# Substitutions in a minibinder against a polymerase beta nucleotidyltransferase domain

The target was a polymerase beta nucleotidyltransferase domain-containing protein from Pseudomonadota.

Target sequence: MNKEIIMKRVQNRLPDLLALYAFGSRIQGHASAESDLDLAILVPGYADPLLMFDLTGELADDAGCAVDLLDLRAASTVMQYQIITTGERWWQKDGQAALYEVAILSEKTALDEARNALIDDIQHRGSVYGR

Starting binder sequence: SEYRRAFEEFVRELIKGLVEYLVEEEGFSEDEAEARLLYLQQSDNFKEILEIIREAFEEGISKEAIVKALVAILKIEEPSEREMFRFLRSARNQ

Co-folded model of the target and the binder:
């Protein structure tokens, strides 16, 4: 799998790319040759869904394996957090990706605080079914 | 092949029509409609969703029935697997 070919394909199809991340098993050291290549992109706004559909197939041809291509902005907060904390930033244009990562971390913190408050409420009220 | 090209074009027409429908009929901004569709496309269940759409396409199920099911899913910010397949099953029974 050639990182440079993948980078060139992504940049050609997404000229306003702000960052490209690789994540998942290939980055965490658990991959085999059959493992998916997990990629996420960051652009201004959202990527065109038609372009992302087509680009995923093109990247699979380039990589010689299945590719899972995500728009980082459109991913769940949990997935965003996983990508930026366990993945690798293969490329960035400037500081905009770092600013967006700060926003993701802030959102994840707020999500965790809300989840913890709900769990506390359930525990203080006990089980609905009397256990 | 001619069949595969026809299905791929059908999927592209669905994607385009879904964004337009969400904006024109459901009051989404273009950005919000795109975000919802991207979320669905990159979900763990997307391969299964595509197989259901392909089966509907082969059976001649109307594009409108498929669009309505997909719109129902896309109106939910983070739809559960059960919600997704309930709406798709309903469209196939049309």

All structures and binding effects described here were computed rather than measured.

## The later turns of binder helix 2

Step 1, Gln42Met, can be thought of as a large downgrade to predicted binding. The binder's Gln42 had rested against target Leu70 and hydrogen-bonded to the backbone of target Asp71, both strand residues. With methionine, no reliable bound arrangement emerged. A hydrophobic side chain may have been a poor neighbor for the strand's polar groups. The starting design remained the current lead.

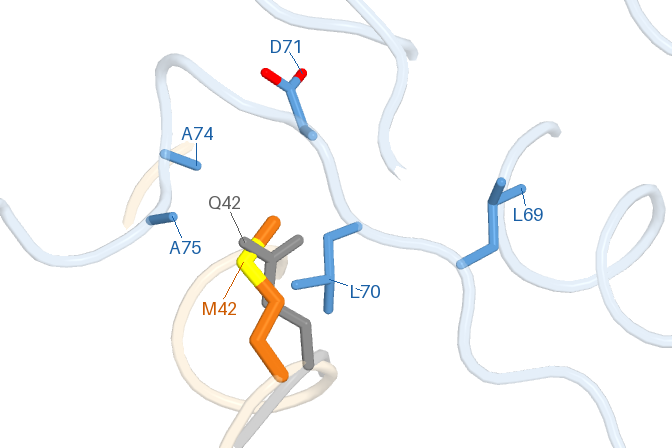
Gln42Met, with the old side chain in gray, the new one in orange, and target residues including Leu70 and Asp71 in blue. Only one of the repeated predictions is pictured each time, with dashes for its possible hydrogen bonds; a bond that most other predictions lack is treated as absent in the text.

Step 2 made the substitution Leu38Gln, and the predicted outcome was a steep decline in binding. Leucine had nestled among target Tyr46, Pro49, Met52, Asp71 and Ala74, whereas the variant could not be placed with confidence. Burying a polar amide in these largely nonpolar surroundings was probably costly.

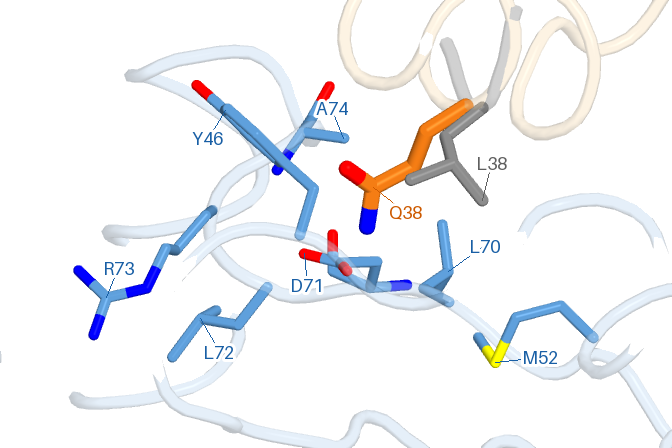
Leu38Gln, overlaid on the earlier design's pose, near target Tyr46, Met52, Asp71 and Ala74.

As a result of Gln42Trp in step 3, much of the predicted affinity was lost. Where glutamine had met target Leu70 and Asp71, the variant again had no dependable binding mode. Tryptophan is bulky and, like methionine, mostly hydrophobic, and either property could have made it unsuitable beside the strand.

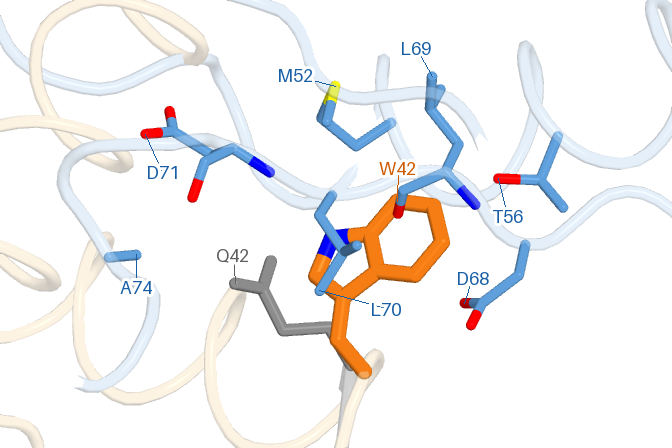
Gln42Trp, overlaid on the earlier design's pose, near target Leu69, Leu70 and Asp71.

## The target loop around Tyr46

With Glu34Arg, in step 4, the binder was predicted to hold the target far more tightly. Glutamate at this helix 2 position had touched only target Pro49. Arginine lay along target Tyr46, Ala47, Asp48 and Pro49 and hydrogen-bonded to the Tyr46 backbone. Its long side chain ends in a positively charged hydrogen-bond donor, which plausibly suited a loop bearing carbonyl oxygens and an aspartate. This variant became the current lead.

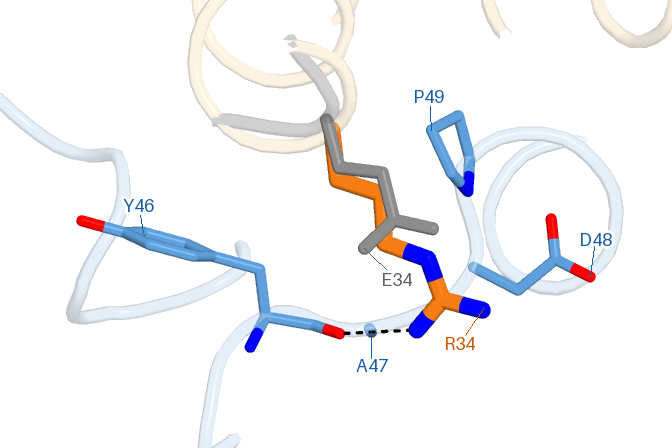
Glu34Arg beside target Tyr46, Ala47, Asp48 and Pro49.

Step 5, Ala35Leu + Leu38Phe, amounted to a severe downgrade in modelled binding and was not kept. Both original residues had touched target Tyr46, with Leu38 also reaching Pro49, Met52, Asp71 and Ala74. After both were enlarged, the binder's placement became uncertain. Crowding was a reasonable explanation, although neither substitution could be blamed individually.

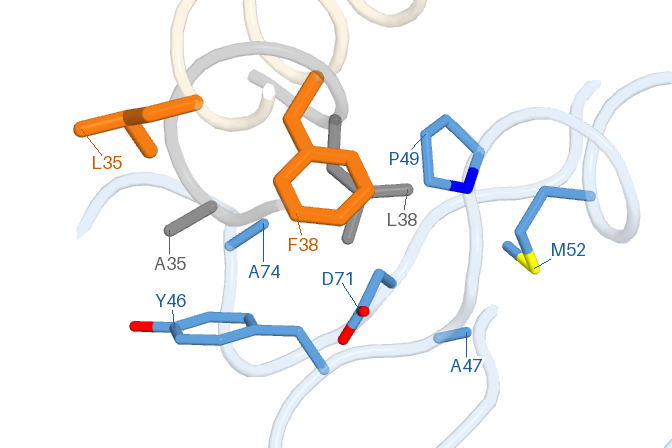
Ala35Leu + Leu38Phe near target Tyr46, Pro49, Met52 and Ala74.

Step 6 introduced Glu8His + Ala35Arg, and the outcome was an improvement in predicted binding. On binder helix 1, Glu8 had only grazed target Phe53, while histidine settled against it. On helix 2, arginine preserved alanine's contact with target Tyr46. Better packing on Phe53, or less negative charge facing an acidic surface, might have helped, but the two contributions were not separated. Both substitutions entered the current lead.

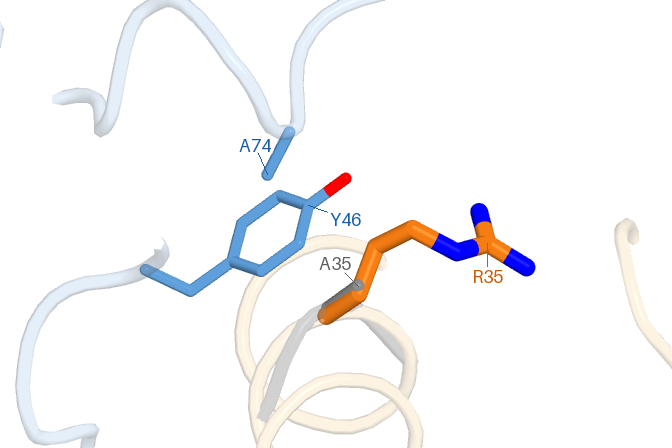
Ala35Arg beside target Tyr46 and Ala74.

## Binder helices 1 and 2 along the target surface

Through Ile15Thr in step 7, a great deal of computed affinity was lost. Isoleucine on binder helix 1 had spanned Pro49, Leu50 and Phe53 of a target helix. Threonine retained Pro49 and Leu50 but no longer reached Phe53. Being shorter and more polar, it probably covered this hydrophobic patch less well, and Ile15 stayed.

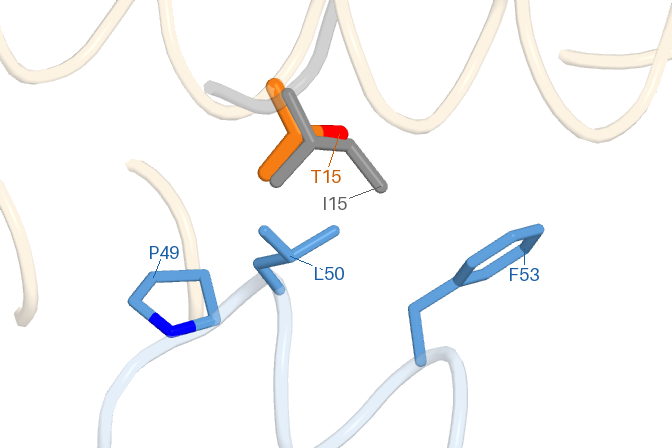
Ile15Thr facing target Pro49, Leu50 and Phe53.

Step 8, Arg35Trp + Tyr39Leu, gave a binder expected to bind much like the current lead. Tryptophan maintained the contact with target Tyr46, and leucine leaned on target Ala74, which tyrosine had scarcely reached. Elsewhere, binder His8 gained a hydrogen bond to target Asp54, and binder Arg34 and Lys47 formed salt bridges with target Asp48 and Asp68, respectively. However, binder Ile15 and Val19 left target Pro49, and Arg34 lost its backbone hydrogen bond. Gains and losses may have cancelled, and the pair was set aside.

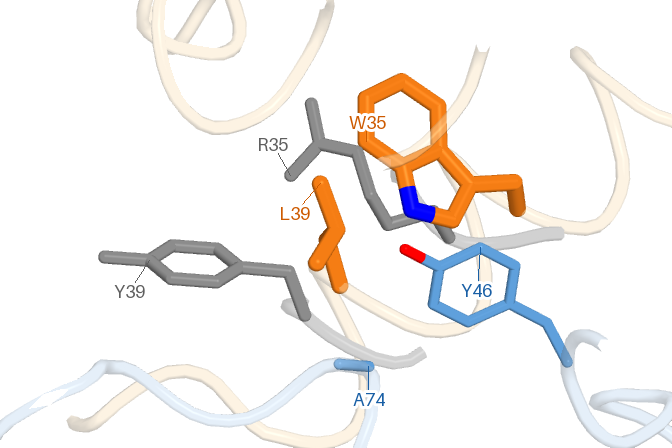
Arg35Trp + Tyr39Leu near target Tyr46 and Ala74.

## Binder helix 3

Ala56Phe, in step 9, can be regarded as an upgrade to predicted binding. Neither alanine nor phenylalanine made lasting contact with the target, and binder Val19 lost its packing against target Pro49. The contacts therefore did not explain the gain, although an effect on the binder's own fold was conceivable. Phe56 was carried forward in the current lead.

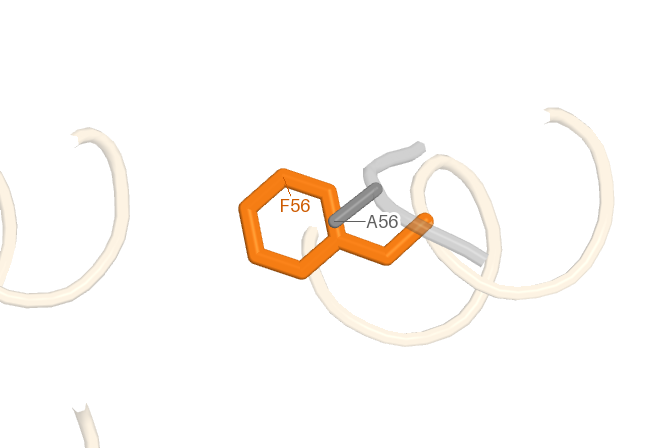
Ala56Phe, with no target residue close enough to be drawn.

## The contact face of binder helix 1

Step 10 made the substitution Val19Leu, with essentially no change in predicted binding. The longer leucine rested on target Pro49, which valine had only brushed. Other binder residues already surrounded that proline, so further coverage perhaps added little. The current lead kept valine.

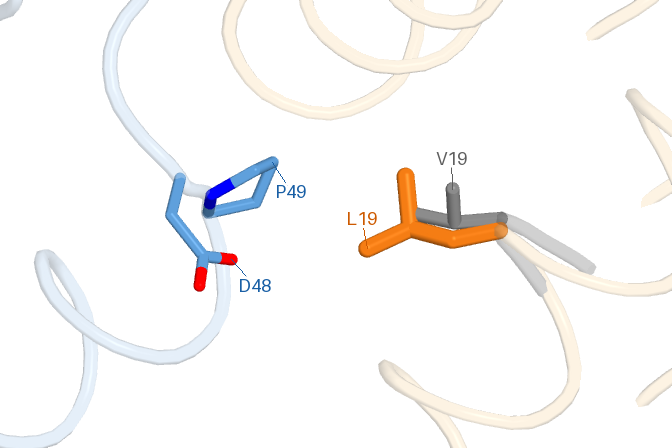
Val19Leu near target Asp48 and Pro49.

As a result of His8Arg in step 11, modelled affinity was neither appreciably gained nor lost. Both side chains lay against target Phe53, and the hydrogen bond that histidine made to target Asp54 in the current lead became a salt bridge. The two residues appeared to do equivalent work, and His8 remained.

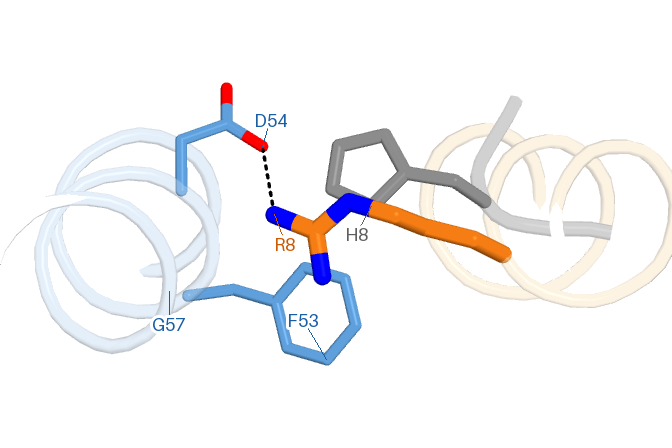
His8Arg beside target Phe53, Asp54 and Gly57.

## Binder helix 2 and its neighbors

With Arg34Trp, in step 12, the binder was predicted to hold the target far more loosely. Tryptophan still covered target Tyr46 through Pro49, but the hydrogen bond to the Tyr46 backbone disappeared, as did the positive charge near Asp48. This suggested that the loop needed a polar partner as well as surface coverage. Arg34 was retained.

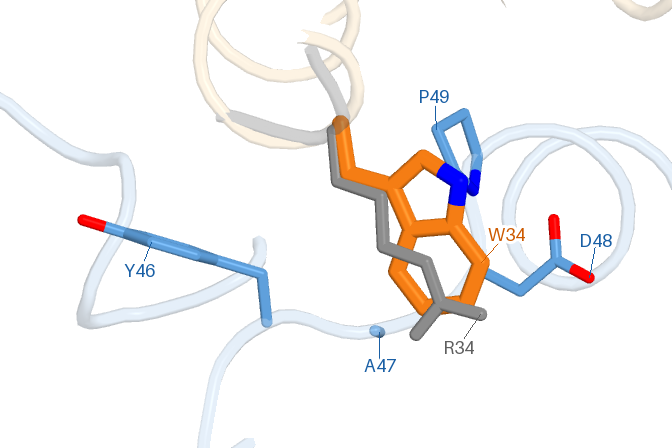
Arg34Trp along target Tyr46, Ala47, Asp48 and Pro49.

Step 13, Leu37Phe + Leu50Val, counted as a downgrade to computed binding and was dropped. Phenylalanine touched target Pro49 as leucine had, while the binder's own position 50, on helix 3, had no stable target contact before or after. Binder Leu38 lost its contact with target Met52. The larger ring may have displaced its neighbor, or valine may have loosened the binder's internal packing.

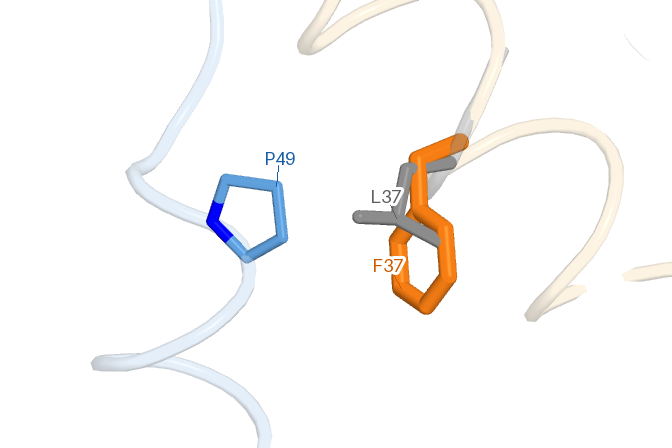
Leu37Phe beside target Pro49.

Step 14 introduced Gln42Ser, and predicted binding stayed about level. Serine kept the contact with target Leu70 but lacked the hydrogen bond to the Asp71 backbone. Meanwhile, binder Tyr39 met target Ser76, and binder Lys47 formed a salt bridge with target Asp68. The hydrogen bond thus seemed replaceable, and comparison with methionine and tryptophan suggested that this site accepted polar side chains of modest size. The current lead kept Gln42.

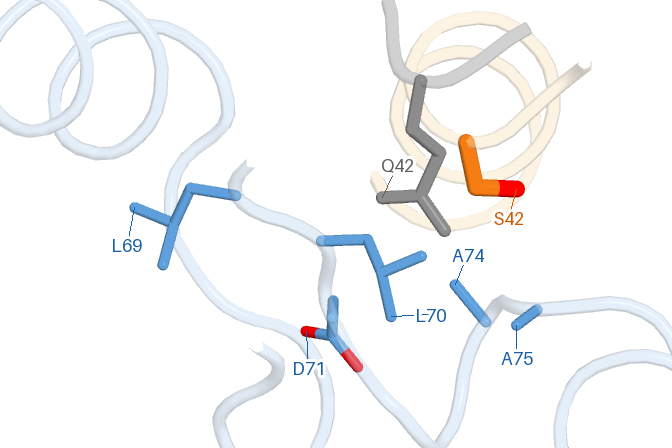
Gln42Ser near target Leu69, Leu70 and Asp71.

Following Asp31Ala + Leu38Tyr in step 15, predicted affinity fell sharply. Alanine gave up aspartate's marginal contact with target Tyr46. The new tyrosine kept target Tyr46, Asp71 and Ala74 and added a hydrogen bond to Asp71, but lost Pro49 and Met52. Binder Ile15 also left target Pro49, and binder Arg34 disengaged from target Tyr46.

New salt bridges from binder Arg4 and Arg34 to target Asp61 and Asp48, and packing of binder His8 on target Asp54, evidently did not compensate. A poor fit of the aromatic ring would be consistent with step 5, although neither step isolated position 38. The pair was discarded.

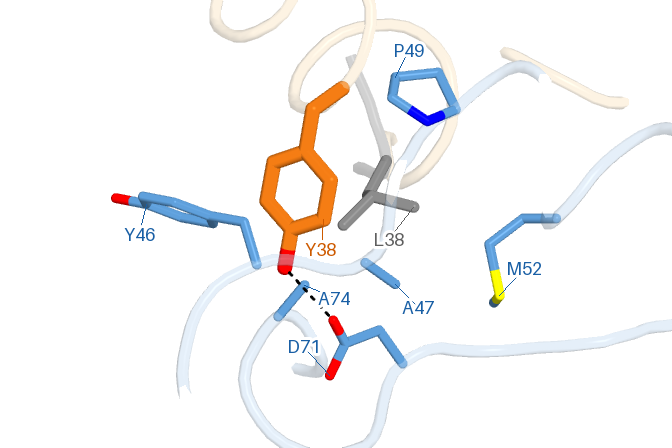
Leu38Tyr among target Tyr46, Pro49, Met52, Asp71 and Ala74.

## The target helix around Phe53

Step 16, Ile15Val + Leu50Trp, gave a binder expected to bind far more weakly than the current lead. Valine kept isoleucine's contacts with target Pro49 and Leu50 but lost Phe53. The binder's position 50, previously without a stable contact, now reached that ring through tryptophan. The parallel with Ile15Thr suggested that length at position 15 mattered even for a nonpolar residue, though tryptophan could have done harm of its own. Neither substitution was kept.

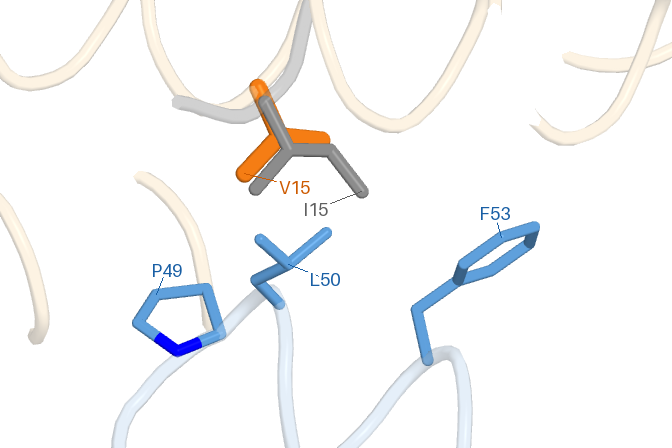
Ile15Val facing target Pro49, Leu50 and Phe53.

## The rim of the interface

Tyr39Ser, in step 17, can be thought of as roughly neutral for predicted binding. Tyrosine on binder helix 2 had only skimmed target Ala74, whereas serine hydrogen-bonded to its backbone. At the rim, such a bond probably just replaced one with water. Tyr39 remained.

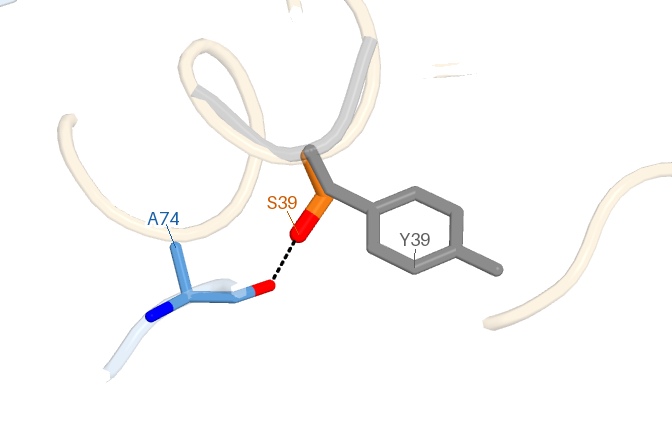
Tyr39Ser beside target Ala74.

Step 18 made the substitution Asp31Glu, and the computed outcome for binding was little change. The extra methylene turned a glancing contact between binder helix 2 and target Tyr46 into steady packing while preserving the charge. That peripheral contact apparently contributed little, and Asp31 stayed.

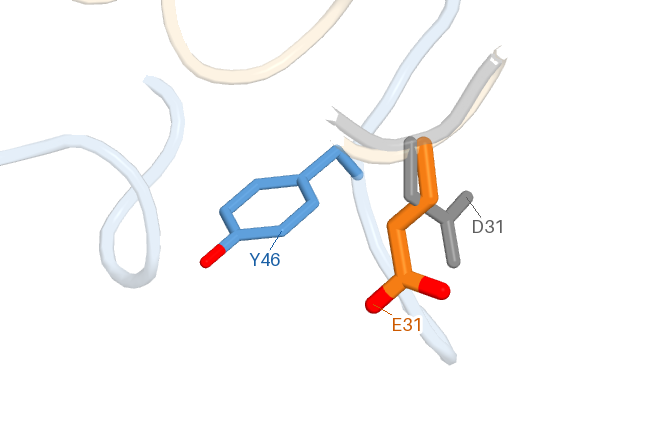
Asp31Glu beside target Tyr46.

## The interface as a whole

The best design overall came from step 9. It carried Glu8His + Glu34Arg + Ala35Arg + Ala56Phe, had a confidently modelled interface, and was predicted to bind far better than the starting design.

Final binder sequence: SEYRRAFHEFVRELIKGLVEYLVEEEGFSEDEARRRLLYLQQSDNFKEILEIIREFFEEGISKEAIVKALVAILKIEEPSEREMFRFLRSARNQ

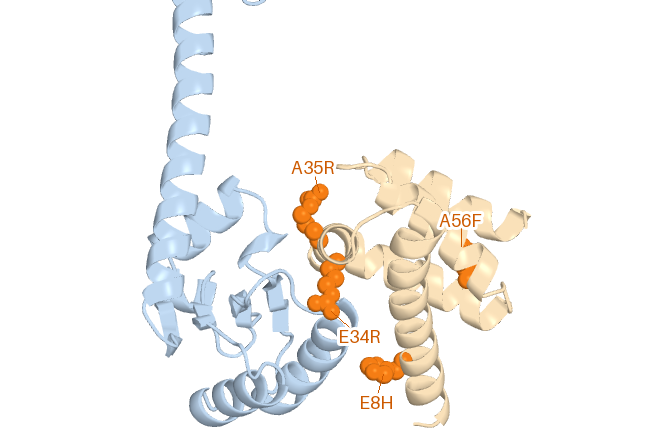
The final complex, with the target in pale blue, the binder in pale orange, and side chains that differ from the start as orange spheres.

The predictions favored an aliphatic center for the interface: binder Ile15 spanning target Pro49, Leu50 and Phe53, and binder Leu38 seated among target Tyr46, Pro49, Met52, Asp71 and Ala74. Binder Val11 and Leu37 extended this nonpolar surface.

Around that center, they favored polar partners for the target's backbone and acidic side chains. The clearest case was binder Arg34 along the target's Tyr46 loop. Histidine or arginine served at binder position 8, and glutamine or serine at 42. Binder Arg12 paired with target Asp54, and binder Gln41 bonded to the backbone of target Pro49, though neither was varied. In the binder, Arg35 was favored only as part of a pair with His8, and Phe56 for reasons the contacts did not reveal.

The predictions argued against shortening binder residue 15, placing tryptophan at 34, or placing methionine or tryptophan at 42. They also disfavored glutamine at 38 and, less certainly, aromatic rings there. Added contacts at positions 19, 31 and 39 brought little predicted benefit, so preserving the fit of the center and its polar border mattered more than extending the rim.